# Nanobody variants against ribosomal protein bL20

The target was large ribosomal subunit protein bL20 from *Mycolicibacterium smegmatis*.

Target sequence: MARVKRALNAQKKRRTVLKASKGYRGQRSRLYRKAKEQQLHSLTYAYRDRRARKGEFRKLWISRINAAARANDITYNRLIQGLKAAGVEVDRKNLAELAVSDPAAFTALVDVARAALPEDVNAPSGEAA

Starting nanobody, numbered sequentially along the chain: QVQLQESGGGLVQPGGSLRLSCAASGYISDDAIMNWVRQAPGEGREWVSGIRVNDGKTYYADSVKGRFTIARDNVKNTLYLLMDSLKSDDTAVYYCARIDMIYPSGKIFIYWGQGTQVTVSS

In silico complex, binder last:
Amino acid sequence: MARVKRALNAQKKRRTVLKASKGYRGQRSRLYRKAKEQQLHSLTYAYRDRRARKGEFRKLWISRINAAARANDITYNRLIQGLKAAGVEVDRKNLAELAVSDPAAFTALVDVARAALPEDVNAPSGEAA
Amino acid sequence: QVQLQESGGGLVQPGGSLRLSCAASGYISDDAIMNWVRQAPGEGREWVSGIRVNDGKTYYADSVKGRFTIARDNVKNTLYLLMDSLKSDDTAVYYCARIDMIYPSGKIFIYWGQGTQVTVSS
Repeated sequence: MARVKRALNAQKKRRTVLKASKGYRGQRSRLYRKAKEQQLHSLTYAYRDRRARKGEFRKLWISRINAAARANDITYNRLIQGLKAAGVEVDRKNLAELAVSDPAAFTALVDVARAALPEDVNAPSGEAA
Repeated sequence: QVQLQESGGGLVQPGGSLRLSCAASGYISDDAIMNWVRQAPGEGREWVSGIRVNDGKTYYADSVKGRFTIARDNVKNTLYLLMDSLKSDDTAVYYCARIDMIYPSGKIFIYWGQGTQVTVSS
């Protein structure tokens, strides 16, 4: 049978190597697992480092958006909620850049966000529902 | 290149009606929001209404809810504002405005029309 003949050939070749390295097969399997675990561990550290640095830039972007939102009488959280409700998917980096580079466009976005919100606790004082 | 041209403004008595049109030329992204914004003499711009291009969802300022209707004809690439029960407070220059979001960059552009005058006076 072809399968049995191939198995015998593989077993003969393996037996020759195994006599010199009987623990090698077990050690090789452990080394593969250990190498894979270290690779995964290294990727986890790189991922966490990128997330930490992204978090620092995100805090800066949020601070810029907060300042611009306050100038337009809306909180940051309400602005983000309103934009999401209006279907505007803008990342915080580009929203922060817009607030600086084109304040008129930022104000238009604020107005869209404000209108997409339900009856608003951040409405200008003096308005009755 | 996007260009917006408003029309349909005019003089009307209180309680009257008008229909504004905004003809848009050029490509319009599905992620855009088309808007009406007005500016009364000596005042800042006031957002009036918006419509999301991809699904037609509409939004209104509280001051115009129940009186104004925004609509869009996707085939003619035309935005409308149907204004009913007009008041003197509605007197303003009405602008068509388009907010585009560009992905994946996330850049935002706004395009303004030239405006059309609406005057509500007895």

All structures and binding outcomes described here were computed, not measured.

## Step 1

With threonine in place of Ile33, aspartate in place of Pro104 and valine in place of Ile110, the nanobody was predicted to bind as poorly as the starting design. Neither could be placed reliably on the target, and the start remained the baseline.

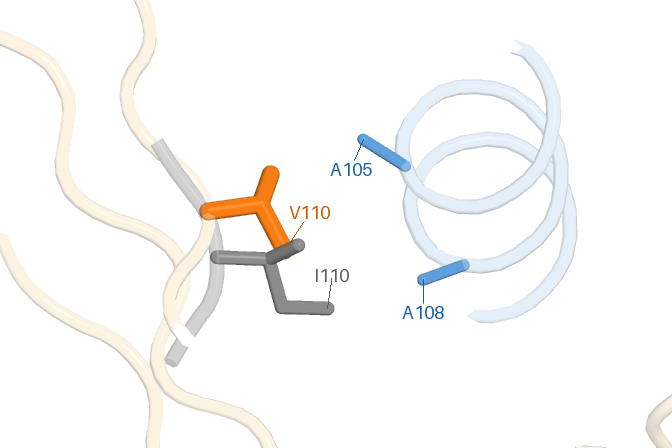
Valine (orange) in place of Ile110 (gray), with target Ala105 and Ala108 (blue). The close-ups each come from a single predicted structure, whose polar contacts are dashed; only those that persist from model to model count as bonds in the text.

## Step 2

Against the baseline, phenylalanine in place of Tyr59 and leucine in place of Gly106 left predicted binding equally poor. No dependable pose emerged, and neither change was kept.

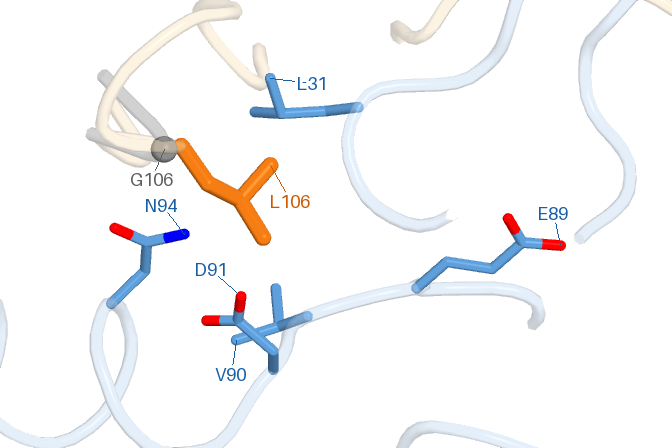
Leucine in place of Gly106, binders superimposed, with target Glu89, Val90 and Asn94.

## Step 3

The variant with glycine in place of Ile33, methionine in place of Ile99 and asparagine in place of Tyr103 engaged the target as poorly as the baseline in the model. Its placement was also uncertain, and it was dropped.

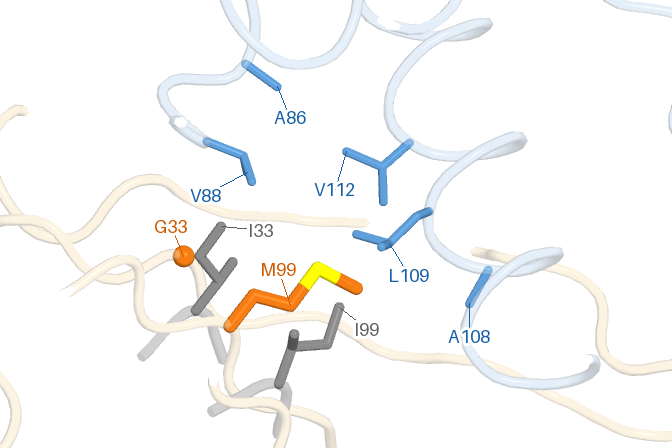
Methionine in place of Ile99 and glycine in place of Ile33, with target Val88, Leu109 and Val112.

## Step 4

With tryptophan in place of Ile33, histidine in place of Arg52 and serine in place of Gly106, binding was expected to stay just as poor. There were no trustworthy contacts to interpret, and the baseline stood.

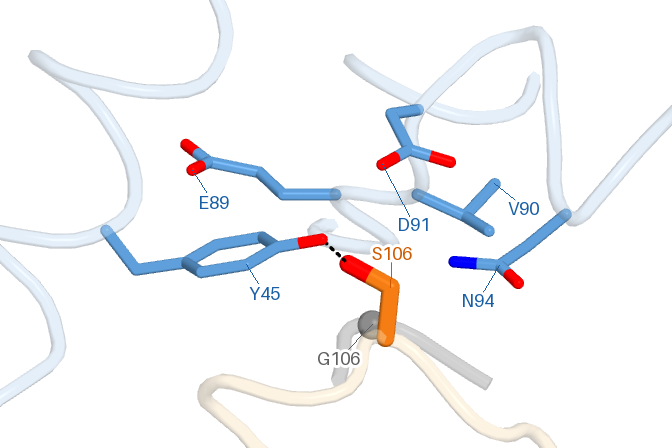
Serine in place of Gly106, binders superimposed, with target Glu89, Val90 and Asn94.

## Step 5

Arginine in place of Lys107 was predicted to leave binding about unchanged. This CDR3 change preserved the positive charge, left the pose unresolved and was not adopted.

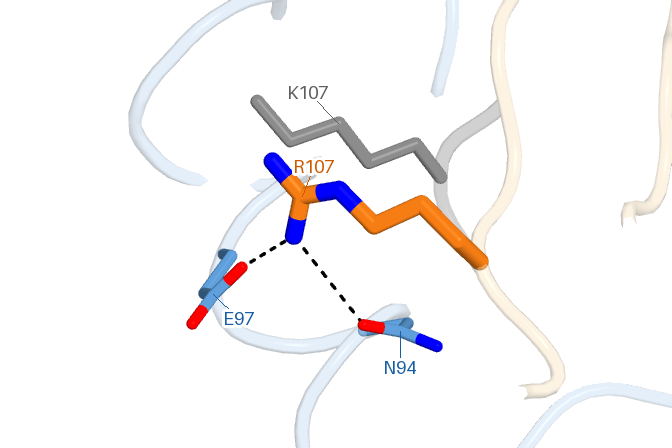
Arginine in place of Lys107, with target Asn94 and Glu97.

## Step 6

The variant with arginine in place of Lys57 was modelled as binding slightly more strongly and became the baseline. Arginine offered CDR2 more hydrogen-bond donors, but the pose was too uncertain to link them to the gain.

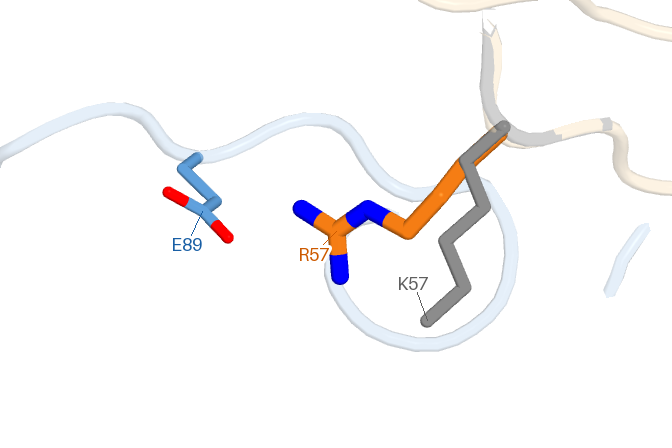
Arginine in place of Lys57, binders superimposed, with target Glu89.

## Step 7

With serine in place of Ile33 and histidine in place of Ser105, the nanobody was predicted to bind worse. No reliable structure was available to explain why, and both changes were discarded.

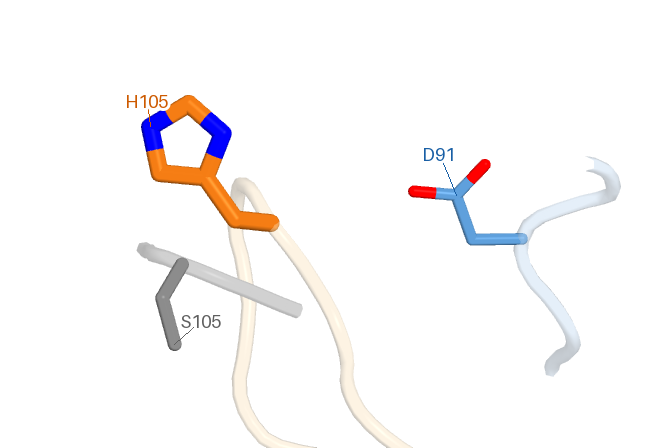
Histidine in place of Ser105, binders superimposed, with target Asp91.

## Step 8

Against the baseline, threonine in place of Ile33, serine in place of Gly106 and threonine in place of Phe109 gave a poorer predicted binder. Its contacts could not be established, and it was set aside.

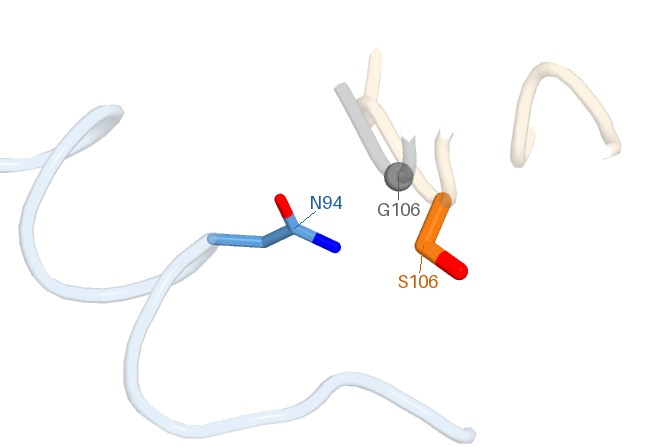
Serine in place of Gly106, with target Asn94.

## Step 9

The variant with histidine in place of Arg52, leucine in place of Gly106 and methionine in place of Ile110 engaged the target more strongly in the model and became the baseline.

A credible pose now appeared. In CDR2, His52 rested against target Ala86 and hydrogen-bonded to its backbone. In CDR3, Leu106 lay against target loop residues Glu89 and Val90 and formed a backbone hydrogen bond to target Asn94, while Met110 met Ala105 on a target helix. No single change could be credited.

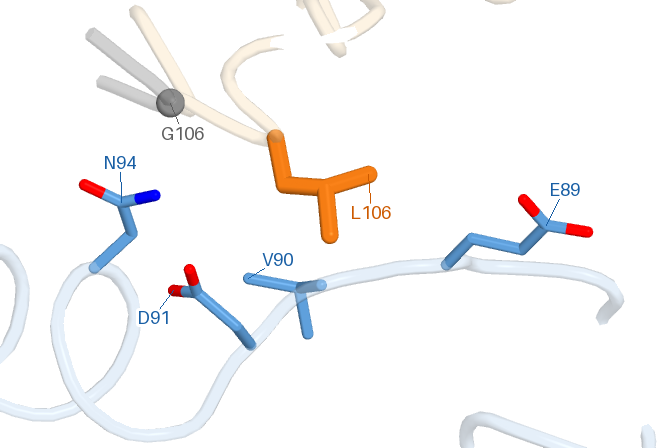
Leucine in place of Gly106, with target Glu89, Val90 and Asn94.

## Step 10

With glycine in place of Leu106 and valine in place of Met110, the nanobody was predicted to bind far better, and both changes were carried forward.

Gly106 gave up leucine's packing but kept the backbone bond to target Asn94, and Val110 still met target Ala105. Elsewhere, binder Ile33 gained contact with target Val112, and binder Trp112 a hydrogen bond to target Asp102. Compact valine may have let the nanobody sit closer to the helix, although its effect was not isolated.

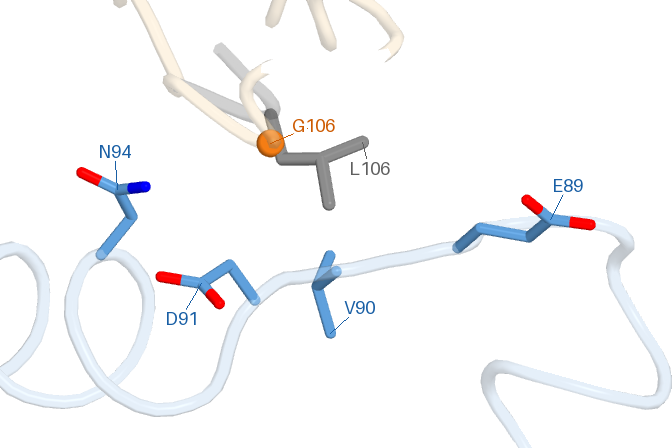
Glycine in place of Leu106, with target Glu89, Val90 and Asn94.

## Step 11

Aspartate in place of Asn54 and arginine in place of both Ser105 and Lys107 left predicted binding about level with the baseline, which was retained.

Binder position 54 made no lasting contact either way. Ser105 had grazed target Asp91 and Asn94, whereas Arg105 formed a backbone hydrogen bond to the latter. Position 107 stayed peripheral. Gains elsewhere, including a salt bridge from binder Lys65 to target Glu119, accompanied the loss of Arg57's bond to target Ala85.

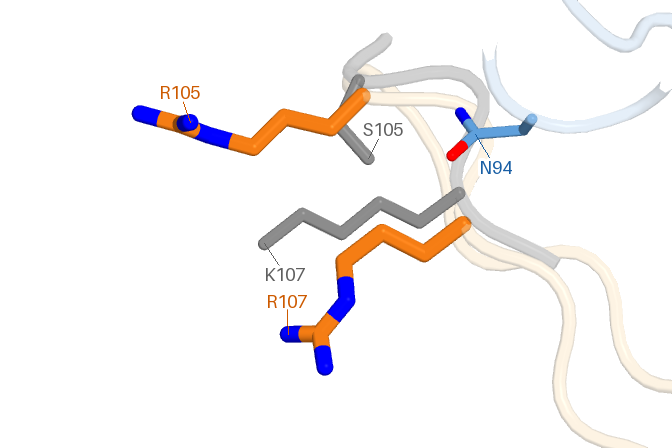
Arginine in place of Ser105 and Lys107, with target Asn94.

## Step 12

The variant with lysine in place of Gly106 was computed to bind about as strongly as the baseline and was not kept. Lysine added contact with target Asp91 and preserved the bond to Asn94, while binder Arg57 lost its bond to target Ala85. Position 106 probably tolerated a long side chain because its hydrogen bond came from the backbone.

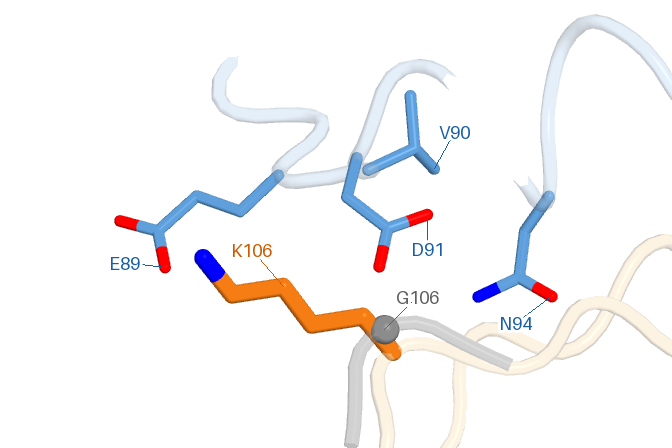
Lysine in place of Gly106, with target Asp91 and Asn94.

## Step 13

With phenylalanine in place of Asn35, serine in place of Tyr59 and histidine in place of Lys107, binding was predicted to be far worse, and the variant was rejected.

The pose became unreliable. Tyr59 had covered target Val112, Ala115 and Ala116, a nonpolar helical patch that small, polar serine would be unlikely to span. Asn35 and Lys107 had only brushed target Val112 and Asn94, respectively, though crowding by phenylalanine could also have contributed.

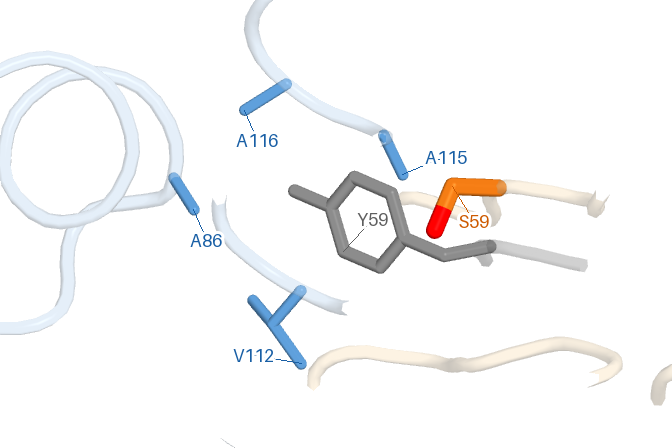
Serine in place of Tyr59, with target Val112, Ala115 and Ala116.

## Step 14

Against the baseline, threonine in place of Ile33 and aspartate in place of Arg57 gave a far poorer predicted binder, and both were dropped.

No clear pose remained. Ile33 had leaned on target Val112, and Arg57 had hydrogen-bonded to the target backbone at Ala85 and Ala86. Carbonyls at a helix end generally suit a positive donor, a role aspartate cannot fill, while threonine offers less nonpolar surface than isoleucine. Either change could have caused the loss.

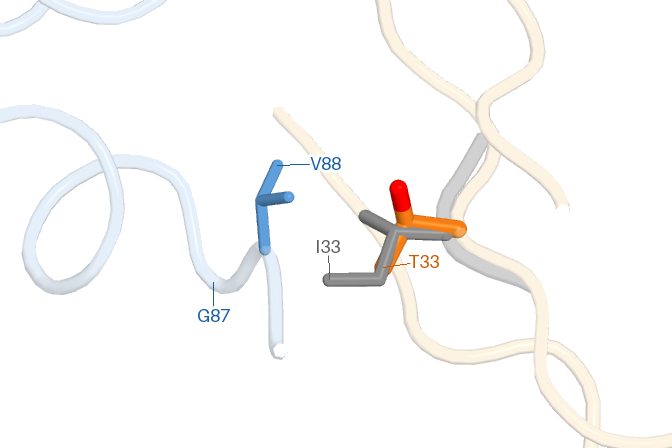
Threonine in place of Ile33, binders superimposed, with target Gly87 and Val88.

## Step 15

The variant with arginine in place of Lys107 probably engaged the target less strongly in the model and was not adopted. Both side chains only skimmed target Asn94. Binder Ile33, Arg45 and Arg57 gained packing against target Val88, Ala104 and Ala86, respectively, so the contacts did not explain a decline.

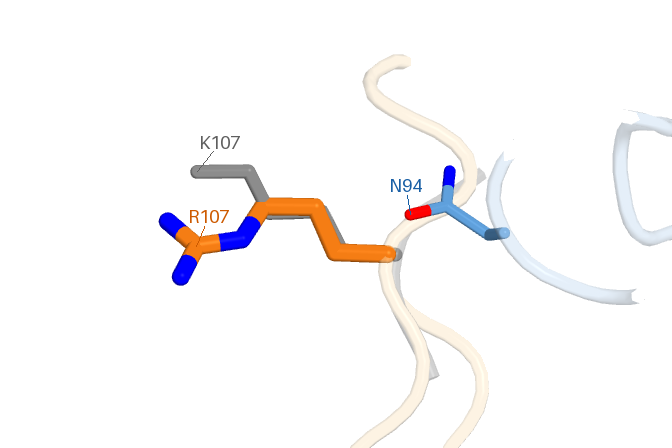
Arginine in place of Lys107, with target Asn94.

## Step 16

With threonine in place of Ile28, asparagine in place of His52 and arginine in place of Lys107, the nanobody was predicted to bind better and became the baseline.

Asn52 kept histidine's hydrogen bond to the backbone of target Ala86 but not its packing. Binder Tyr59 now reached that alanine, and Ile33 shifted from target Val112 to Val88. Position 28 still had no steady contact, and position 107 hardly any. Since Arg107 alone had not helped, the smaller donor at position 52 was a plausible cause, though Thr28 could not be excluded.

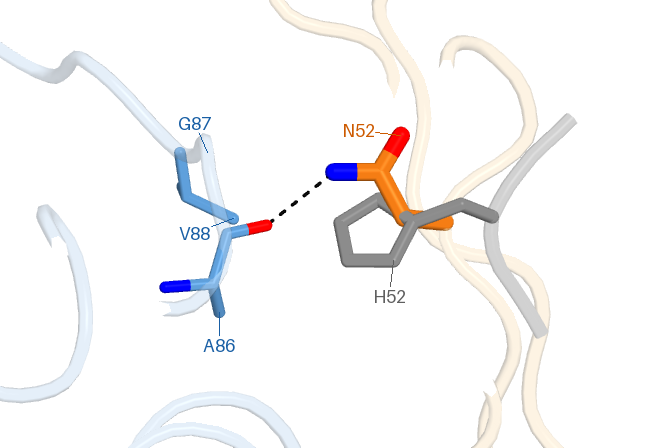
Asparagine in place of His52, with target Ala86, Gly87 and Val88.

## Step 17

Asparagine in place of Asp31, arginine in place of Asn52 and glycine in place of Asn54 were predicted to weaken binding, and the baseline stood.

Arg52 kept the bond to target Ala86 and added packing and a hydrogen bond at target Gly87, which Asn31 newly grazed. Position 54 remained without a steady partner. Despite other added contacts, binder Tyr103 lost its hydrogen bond and packing with target Glu89, and Tyr59 lost target Ala86. The long arginine may have displaced these residues from the target.

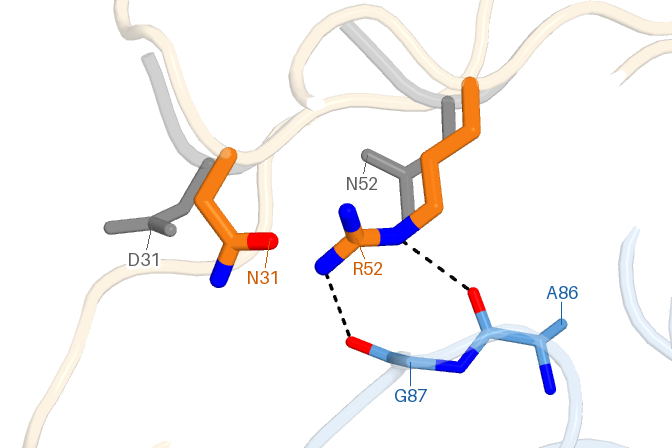
Arginine in place of Asn52 and asparagine in place of Asp31, with target Ala86 and Gly87.

## Best design and target preferences

The step 16 variant ranked highest, with predicted binding far better than the start. It differed from that design by Thr28, Asn52, Arg57, Arg107 and Val110.

Final sequence: QVQLQESGGGLVQPGGSLRLSCAASGYTSDDAIMNWVRQAPGEGREWVSGINVNDGRTYYADSVKGRFTIARDNVKNTLYLLMDSLKSDDTAVYYCARIDMIYPSGRIFVYWGQGTQVTVSS

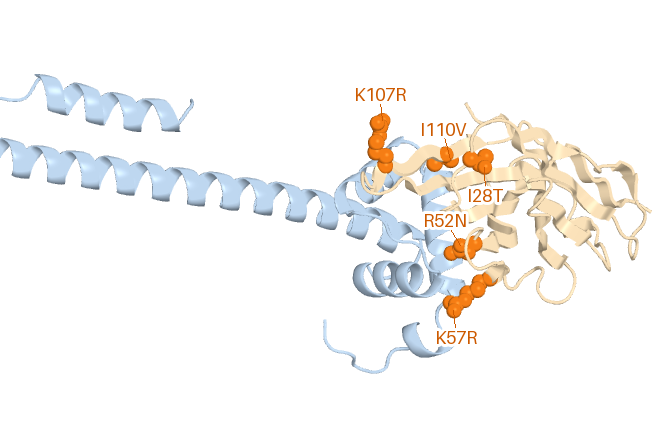
The final complex, with the target pale blue, the binder pale orange and side chains differing from the start as orange spheres.

The predictions favored hydrophobic and aromatic side chains against the target's helices. Binder Tyr59 covered target Ala86, Val112, Ala115 and Ala116, while Ile99 met target Ala105 and Leu109, and compact Val110 shared Ala105. In the framework, Trp47 lay against target Ala108, Asp111 and Val112, and Trp112 against target Ala104 and Ala105. Along the target loop and adjoining helix, binder Ile33 and Met101 contacted target Val88, and Ile108 contacted target Val90, Asn94 and Leu98.

The favored polar contacts mostly involved backbone atoms. Binder Asn52, Arg57 and Tyr103 bonded to the target main chain at Ala86, Ala85 and Glu89, respectively, with a small donor apparently preferred at position 52 and a positive one at 57. Binder Trp112 bonded to target Asp102, and position 106 reached target Asn94 through its backbone as either glycine or lysine.

The predictions disfavored variants with an acid at binder position 57, a small polar residue at 33 or 59, a bulky ring at 35, or arginine at 52, although each was tested only alongside other changes. Extra peripheral contacts did not by themselves improve predicted binding.